Student: A phenylalanine stands among the strands that form this site on the chaperone NapD from Rhodoferax sp. How does the 86-residue minibinder meet it?

Target: MNISSAIVYAKPLHEARLLRQLKELPGVEIHANTDDGRLIVTLECDNDVQAVDLYKTIEHLPGALSVAMIFQQTEPNPEQELTPCK

Starting binder: SRRLRAVAVARAFAAAEPEVQGEAPPDRRIEVMVEVAKRVLREQLGIEISPEQEAELRRRLRRAEDSPEAMKSAMAQQMQVVLRQN

Folding the sequences together gives this model.
């Protein structure tokens, strides 16, 4: 399992659009929306390949200006994982 | 896991703080990171850290104060210690 966190920077005036786009992505949780257009998110995936793919998907969302990866850690996949990344 | 997600969230919040992004003196950065860790543990997991756990967090951060990356790692490490104790 891979868990990572990132700051997603919204294009000006596209914060609501970006929020909707992120809510549709399995494995993405939104933890904060700062008042300057930054969204703090976590990405939870079954493996590192899925995490890279999800990161690239977010990077290419029409409302996203850029994505900064802050933290990433891989742990052994416990059988108790309930929400695999797609 | 919820534990690892909380650590990832704390790192992202800390990285987004202006004081941590490289302009504040070490004492100010330590205070910001302590507050981030406390907020995240409470909000994500319902954990209130003890005064001893908070003191240890401050000691780890002070030891690492010359390197922003080391400070972020120290915060994450102490959060994981707190999680094992709860």
């Amino acid at each position: 399992m891979n868990i990572s966190s990132a700051i997603v920077y919204a294009k000006p005036l596209h914060e609501a659009r970006l929020l909707r786009q992120l809510k549709e992505l399995p494995g993405v949780e939104i933890h904060a929306n700062t008042d300057d257009g930054r969204l703090i998110v976590t990405l939870e995936c079954d493996n590192d390949v899925q995490a890279v793919d999800l990161y690239k998907t977010i990077e290419h969302l029409p409302g996203a200006l850029s994505v900064a990866m802050i933290f990433q850690q891989t742990e052994p996949n416990p059988e108790q994982e309930l929400t695999p990344c797609k | 896991s919820r534990r690892l997600r909380a650590v990832a969230v704390a790192r992202a919040f800390a990285a987004a703080e202006p004081e941590v992004q490289g302009e504040a003196p070490p004492d100010r950065r330590i205070e910001v990171m302590v507050e981030v860790a406390k907020r995240v543990l409470r909000e994500q997991l319902g954990i209130e850290i003890s005064p001893e756990q908070e003191a240890e967090l401050r000691r780890r951060l002070r030891r690492a104060e010359d390197s922003p990356e080391a400070m972020k790692s120290a915060m994450a490490q102490q959060m994981q210690v707190v999680l094992r104790q709860n």

Tutor: That is the target's Phe71, met by Ala8 and Arg11 of the binder's first helix. Along that helix, Leu4 touches target Ile3, Gln73 and Glu75, while Phe13 rests against target His31, Ala32 and Ile40. All structures and outcomes here come from a structural model, so they are plausible but untested.

Student: What do R11K and F13Q do together?

Tutor: Predicted affinity falls. The variant cannot be placed reliably, so its contacts are unknown. Trading an aromatic ring for a polar amide beside target Ile40 may be costly, but neither mutation is isolated.

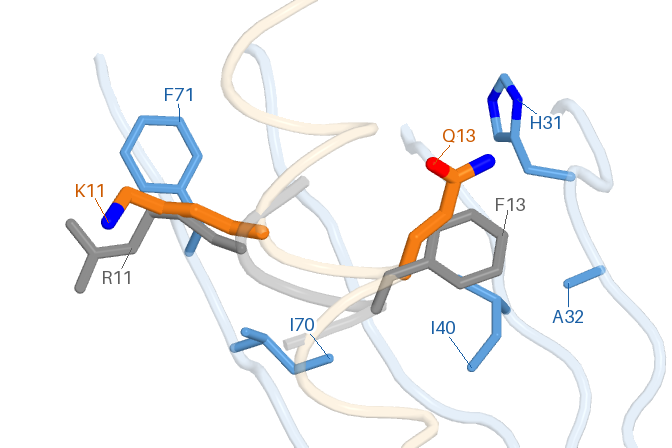
Binder mutations F13Q and R11K, with old side chains in gray, new ones in orange, and target His31, Ala32, Ile40, Ile70 and Phe71 in blue. These views use one predicted model apiece and draw its polar contacts as dashes; the text follows the consensus of the predictions, so the two can differ.

Student: And R11K with R5V?

Tutor: Predicted affinity holds about level. Binder Arg5 touches target Ile3, His31 and Thr42 and forms a salt bridge with Glu44. The variant sits differently, with Val5 against target Phe71 and Lys11 grazing target Ala32 and Ile40. Neither mutation is kept.

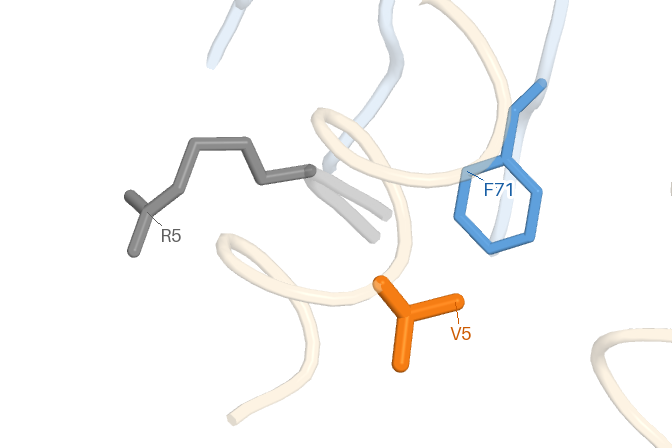
R5V beside target Phe71, with the old binder laid onto the new pose.

Student: What about L4V with Q44S, in the third helix?

Tutor: Again, predicted affinity is essentially unchanged. The binder shifts, and neither new residue holds on to the target, so Leu4's contacts and Gln44's hydrogen bond to target His31 are gone. The contacts don't explain why this costs so little. The starting sequence remains the working design.

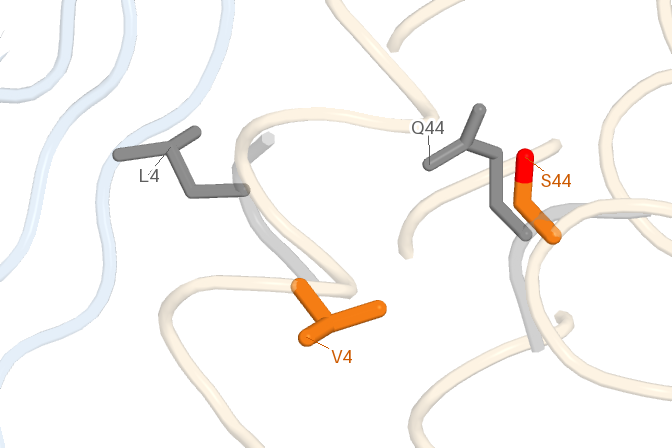
L4V and Q44S, with the old binder superimposed on the new pose.

Student: And Q44N alone?

Tutor: Predicted affinity falls, and the binder's placement becomes uncertain. Asparagine might be too short to reach target His31, but the serine variant loses that bond without a net penalty, so the cause is unclear.

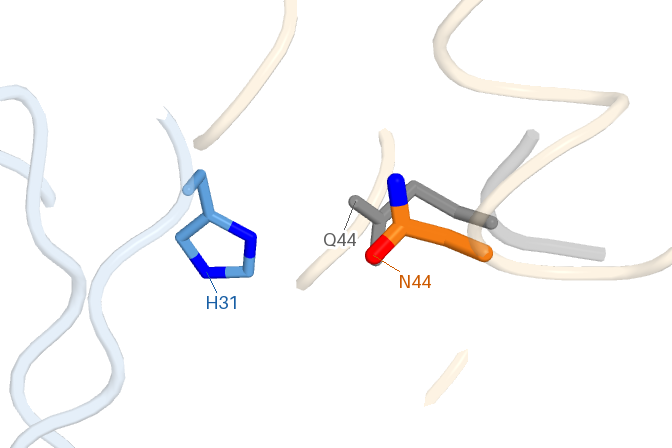
Q44N beside target His31.

Student: What happens with R11A?

Tutor: Predicted affinity rises sharply, and this becomes the working design. Alanine still touches target Phe71, and binder Leu4 now reaches that ring too. Binder Ser1 and Gln21 gain hydrogen bonds to target Glu75 and Arg38, respectively, while binder Arg5 lets go of target Ile3 and His31. A methyl group in place of a long, charged side chain probably lets the helix settle better around the ring.

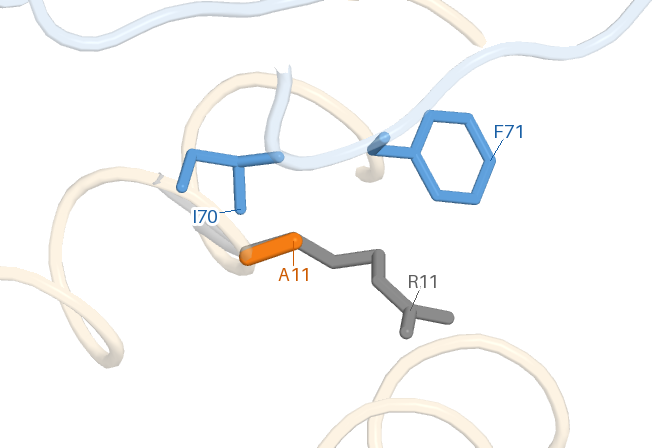
R11A near target Ile70 and Phe71.

Student: How does L4E fare on that design?

Tutor: It brings a large fall in predicted affinity. Leucine lies against target Ile3, Phe71, Gln73 and Glu75, whereas glutamate finds no lasting partner and the binder moves. A negative charge likely suits neither the hydrophobic side chains nor the acidic Glu75.

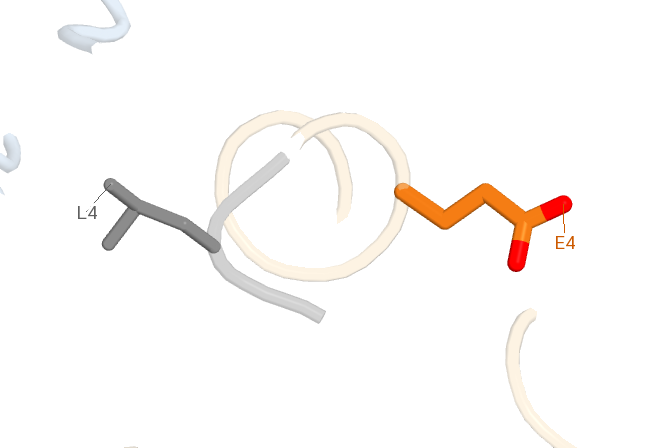
L4E, with the old binder overlaid on the new pose.

Student: What of F13I with Q21F, in the second helix?

Tutor: Predicted affinity falls. Binder Ile13 keeps target Ile40 but misses His31 and Ala32, which the ring also covers. Binder Phe21 cannot replace glutamine's hydrogen bond to target Arg38 and makes no stable contact. Either loss could matter.

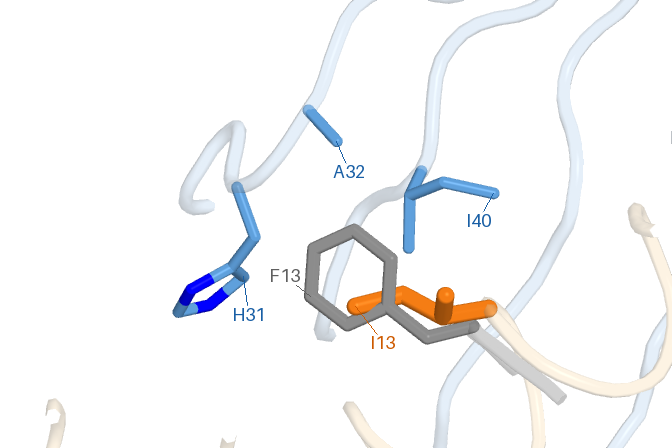
F13I with target His31, Ala32 and Ile40.

Student: And A76Y, in the fifth helix?

Tutor: Modelled affinity falls here too. Both alanine and tyrosine touch target Phe71, so the contacts alone give no reason. Tyrosine may simply be too bulky there.

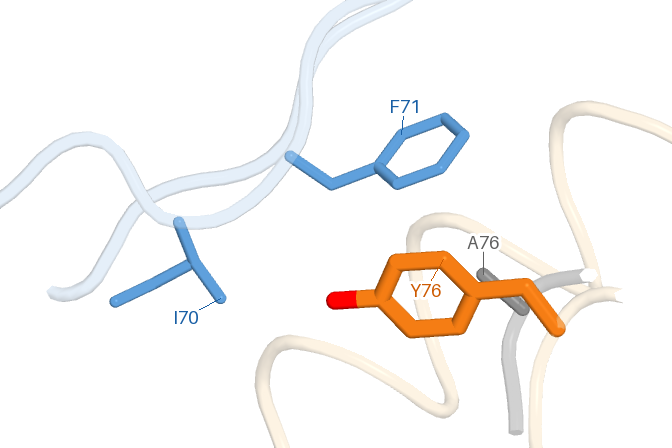
A76Y near target Ile70 and Phe71.

Student: What follows from L4G with R5Y?

Tutor: Predicted affinity falls steeply, and no dependable binding arrangement emerges. Glycine removes the side chain that meets target Ile3 and may loosen the helix. Tyrosine lacks the charge behind Arg5's salt bridges, which in the working design reach target Glu29 and Glu44. Their shares cannot be separated.

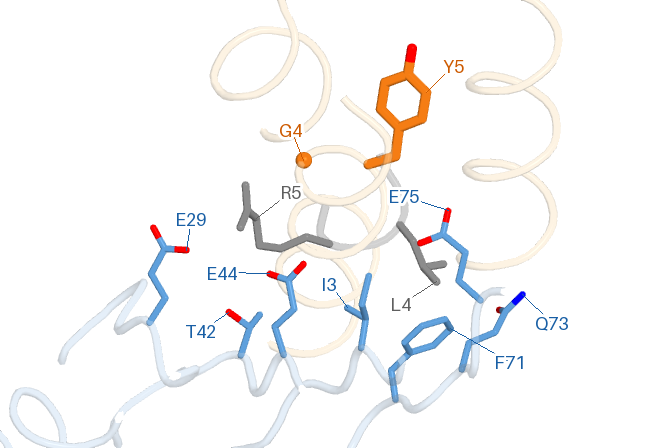
R5Y and L4G laid onto the earlier design's pose, with target Ile3, Glu29, Thr42, Glu44, Phe71, Gln73 and Glu75.

Student: How about A11R with F13L?

Tutor: There is a large fall in predicted affinity. Binder Leu13 retains only target Ile40. The restored Arg11 touches target Phe71, but binder Val7 and Ala76 lose that ring, and binder Lys72 loses its hydrogen bond to the backbone of target Ile70. Binder Gln44 regains its bond to target His31. This fits the idea that arginine crowds its neighbours away from the ring, though F13L may contribute.

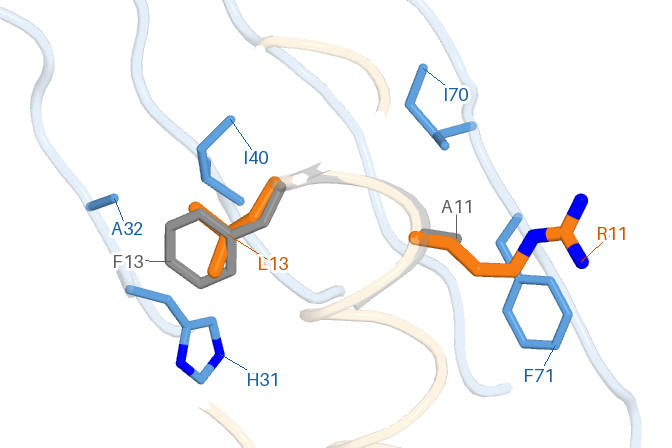
F13L and A11R with target His31, Ala32, Ile40, Ile70 and Phe71.

Student: And V7R with Q80Y?

Tutor: Predicted affinity falls a long way, leaving no trustworthy picture of the complex. In the working design, Val7 leans on target Phe71, and Gln80, in the fifth helix, hydrogen bonds to target Gln73. Another arginine beside the ring is a plausible cause, but so is the bulky tyrosine.

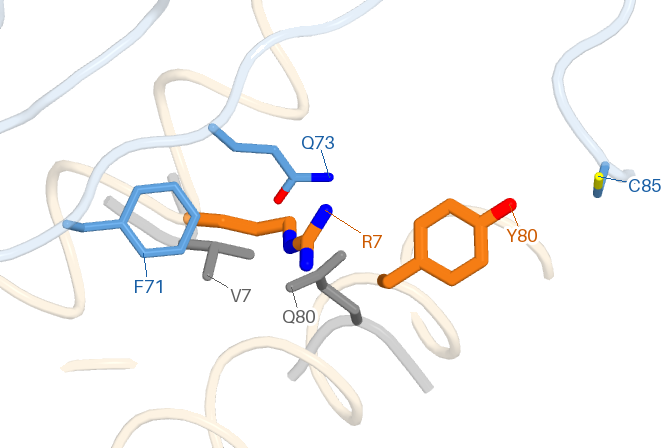
V7R and Q80Y with target Phe71, Gln73 and Cys85.

Student: What does L4V do alongside R5K?

Tutor: Predicted affinity rises, and both mutations join R11A in the working design. Binder Val4 keeps target Ile3, Gln73 and Glu75 but gives up Phe71. Binder Lys5 keeps target Thr42 and the salt bridge to Glu29, losing the one to Glu44. The pair preserves a hydrophobic residue beside a positive one, although the lost contacts don't explain a gain.

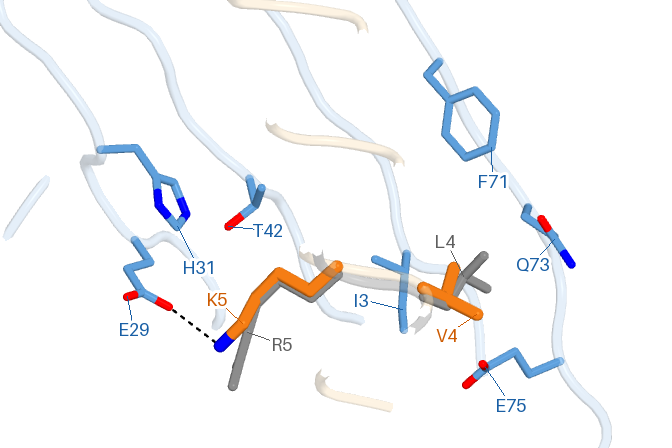
L4V and R5K with target Ile3, Glu29, His31, Thr42, Phe71, Gln73 and Glu75.

Student: And A76V with Q80H?

Tutor: Expected affinity rises, so the working design takes both. Binder Val76 meets target Phe71, as alanine does, while His80 only brushes target Gln73, without glutamine's hydrogen bond. Valine may fill the space by the ring better than alanine without tyrosine's bulk, but neither mutation can be credited alone.

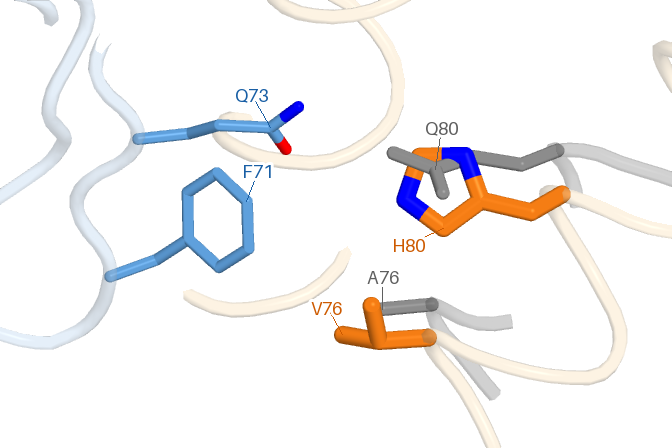
A76V and Q80H beside target Phe71 and Gln73.

Student: What about A14V, in the first helix?

Tutor: Predicted affinity falls. Neither residue has a persistent target contact, so the interface offers no explanation. Valine's lower preference for helices is one possibility.

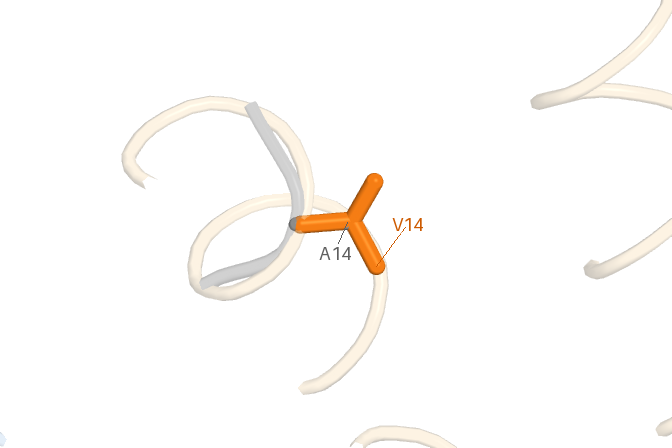
A14V on the binder.

Student: How do the loop mutations E17D and A24S fare?

Tutor: Predicted affinity stays about the same, and they are not kept. Neither position engages the target steadily, before or after. Elsewhere, binder Ala16 picks up target Ile40, while binder Ala11 loses target Phe71.

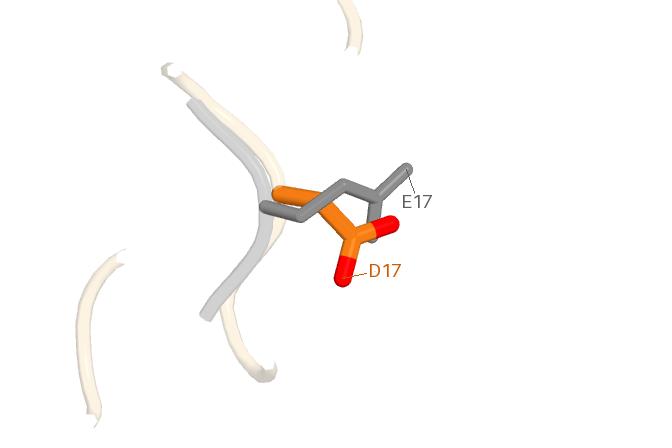
E17D on the binder.

Student: And E23D?

Tutor: It leaves predicted affinity much as it is, and the working design stands. Both acidic residues at this loop position lack a lasting target contact, so shortening the side chain probably disturbs little.

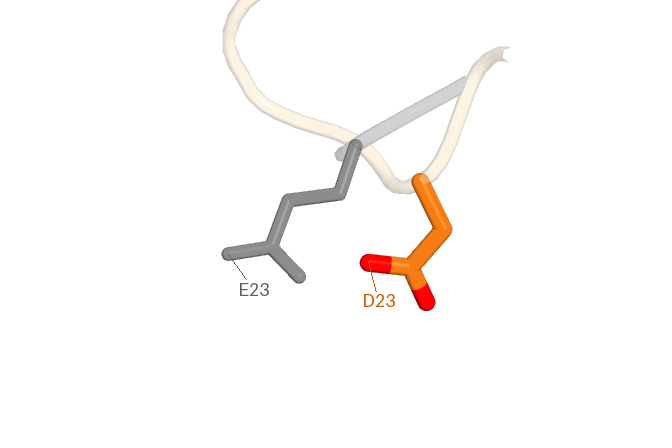
E23D on the binder.

Student: Which design comes out best overall?

Tutor: The one carrying L4V, R5K, R11A, A76V and Q80H. Its predicted affinity is far above the starting binder's, and its interface is modelled with confidence.

Its sequence: SRRVKAVAVAAAFAAAEPEVQGEAPPDRRIEVMVEVAKRVLREQLGIEISPEQEAELRRRLRRAEDSPEAMKSAMVQQMHVVLRQN

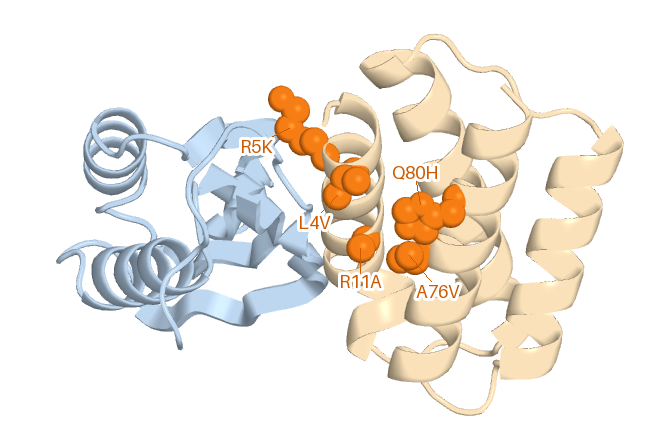
The whole final complex, with the target pale blue, the binder pale orange, and side chains that differ from the start as orange spheres.

Student: So what does this target want from a binder?

Tutor: The predictions favor small hydrophobic side chains around target Phe71, supplied by binder Val7, Ala8, Ala11 and Val76, with the clearest evidence for Ala11. They also favor an aliphatic residue at binder position 4 against target Ile3, a positive charge at 5 near target Glu29, and phenylalanine at 13 across target His31, Ala32 and Ile40, though these preferences rest mostly on paired mutations.

Binder Ala12 and Ala15 cover target Ile70, whose backbone bonds to binder Lys72. Further hydrogen bonds link binder Ser1 to target Glu75, binder Gln21 to target Tyr9 and Arg38, and the binder's backbone to target Ser5 and Arg38.

The predictions argue against arginine at binder position 11, tyrosine at 76, glutamate at 4, asparagine at 44 and valine at 14, and less certainly against arginine at 7, glycine at 4 or losing the ring at 13.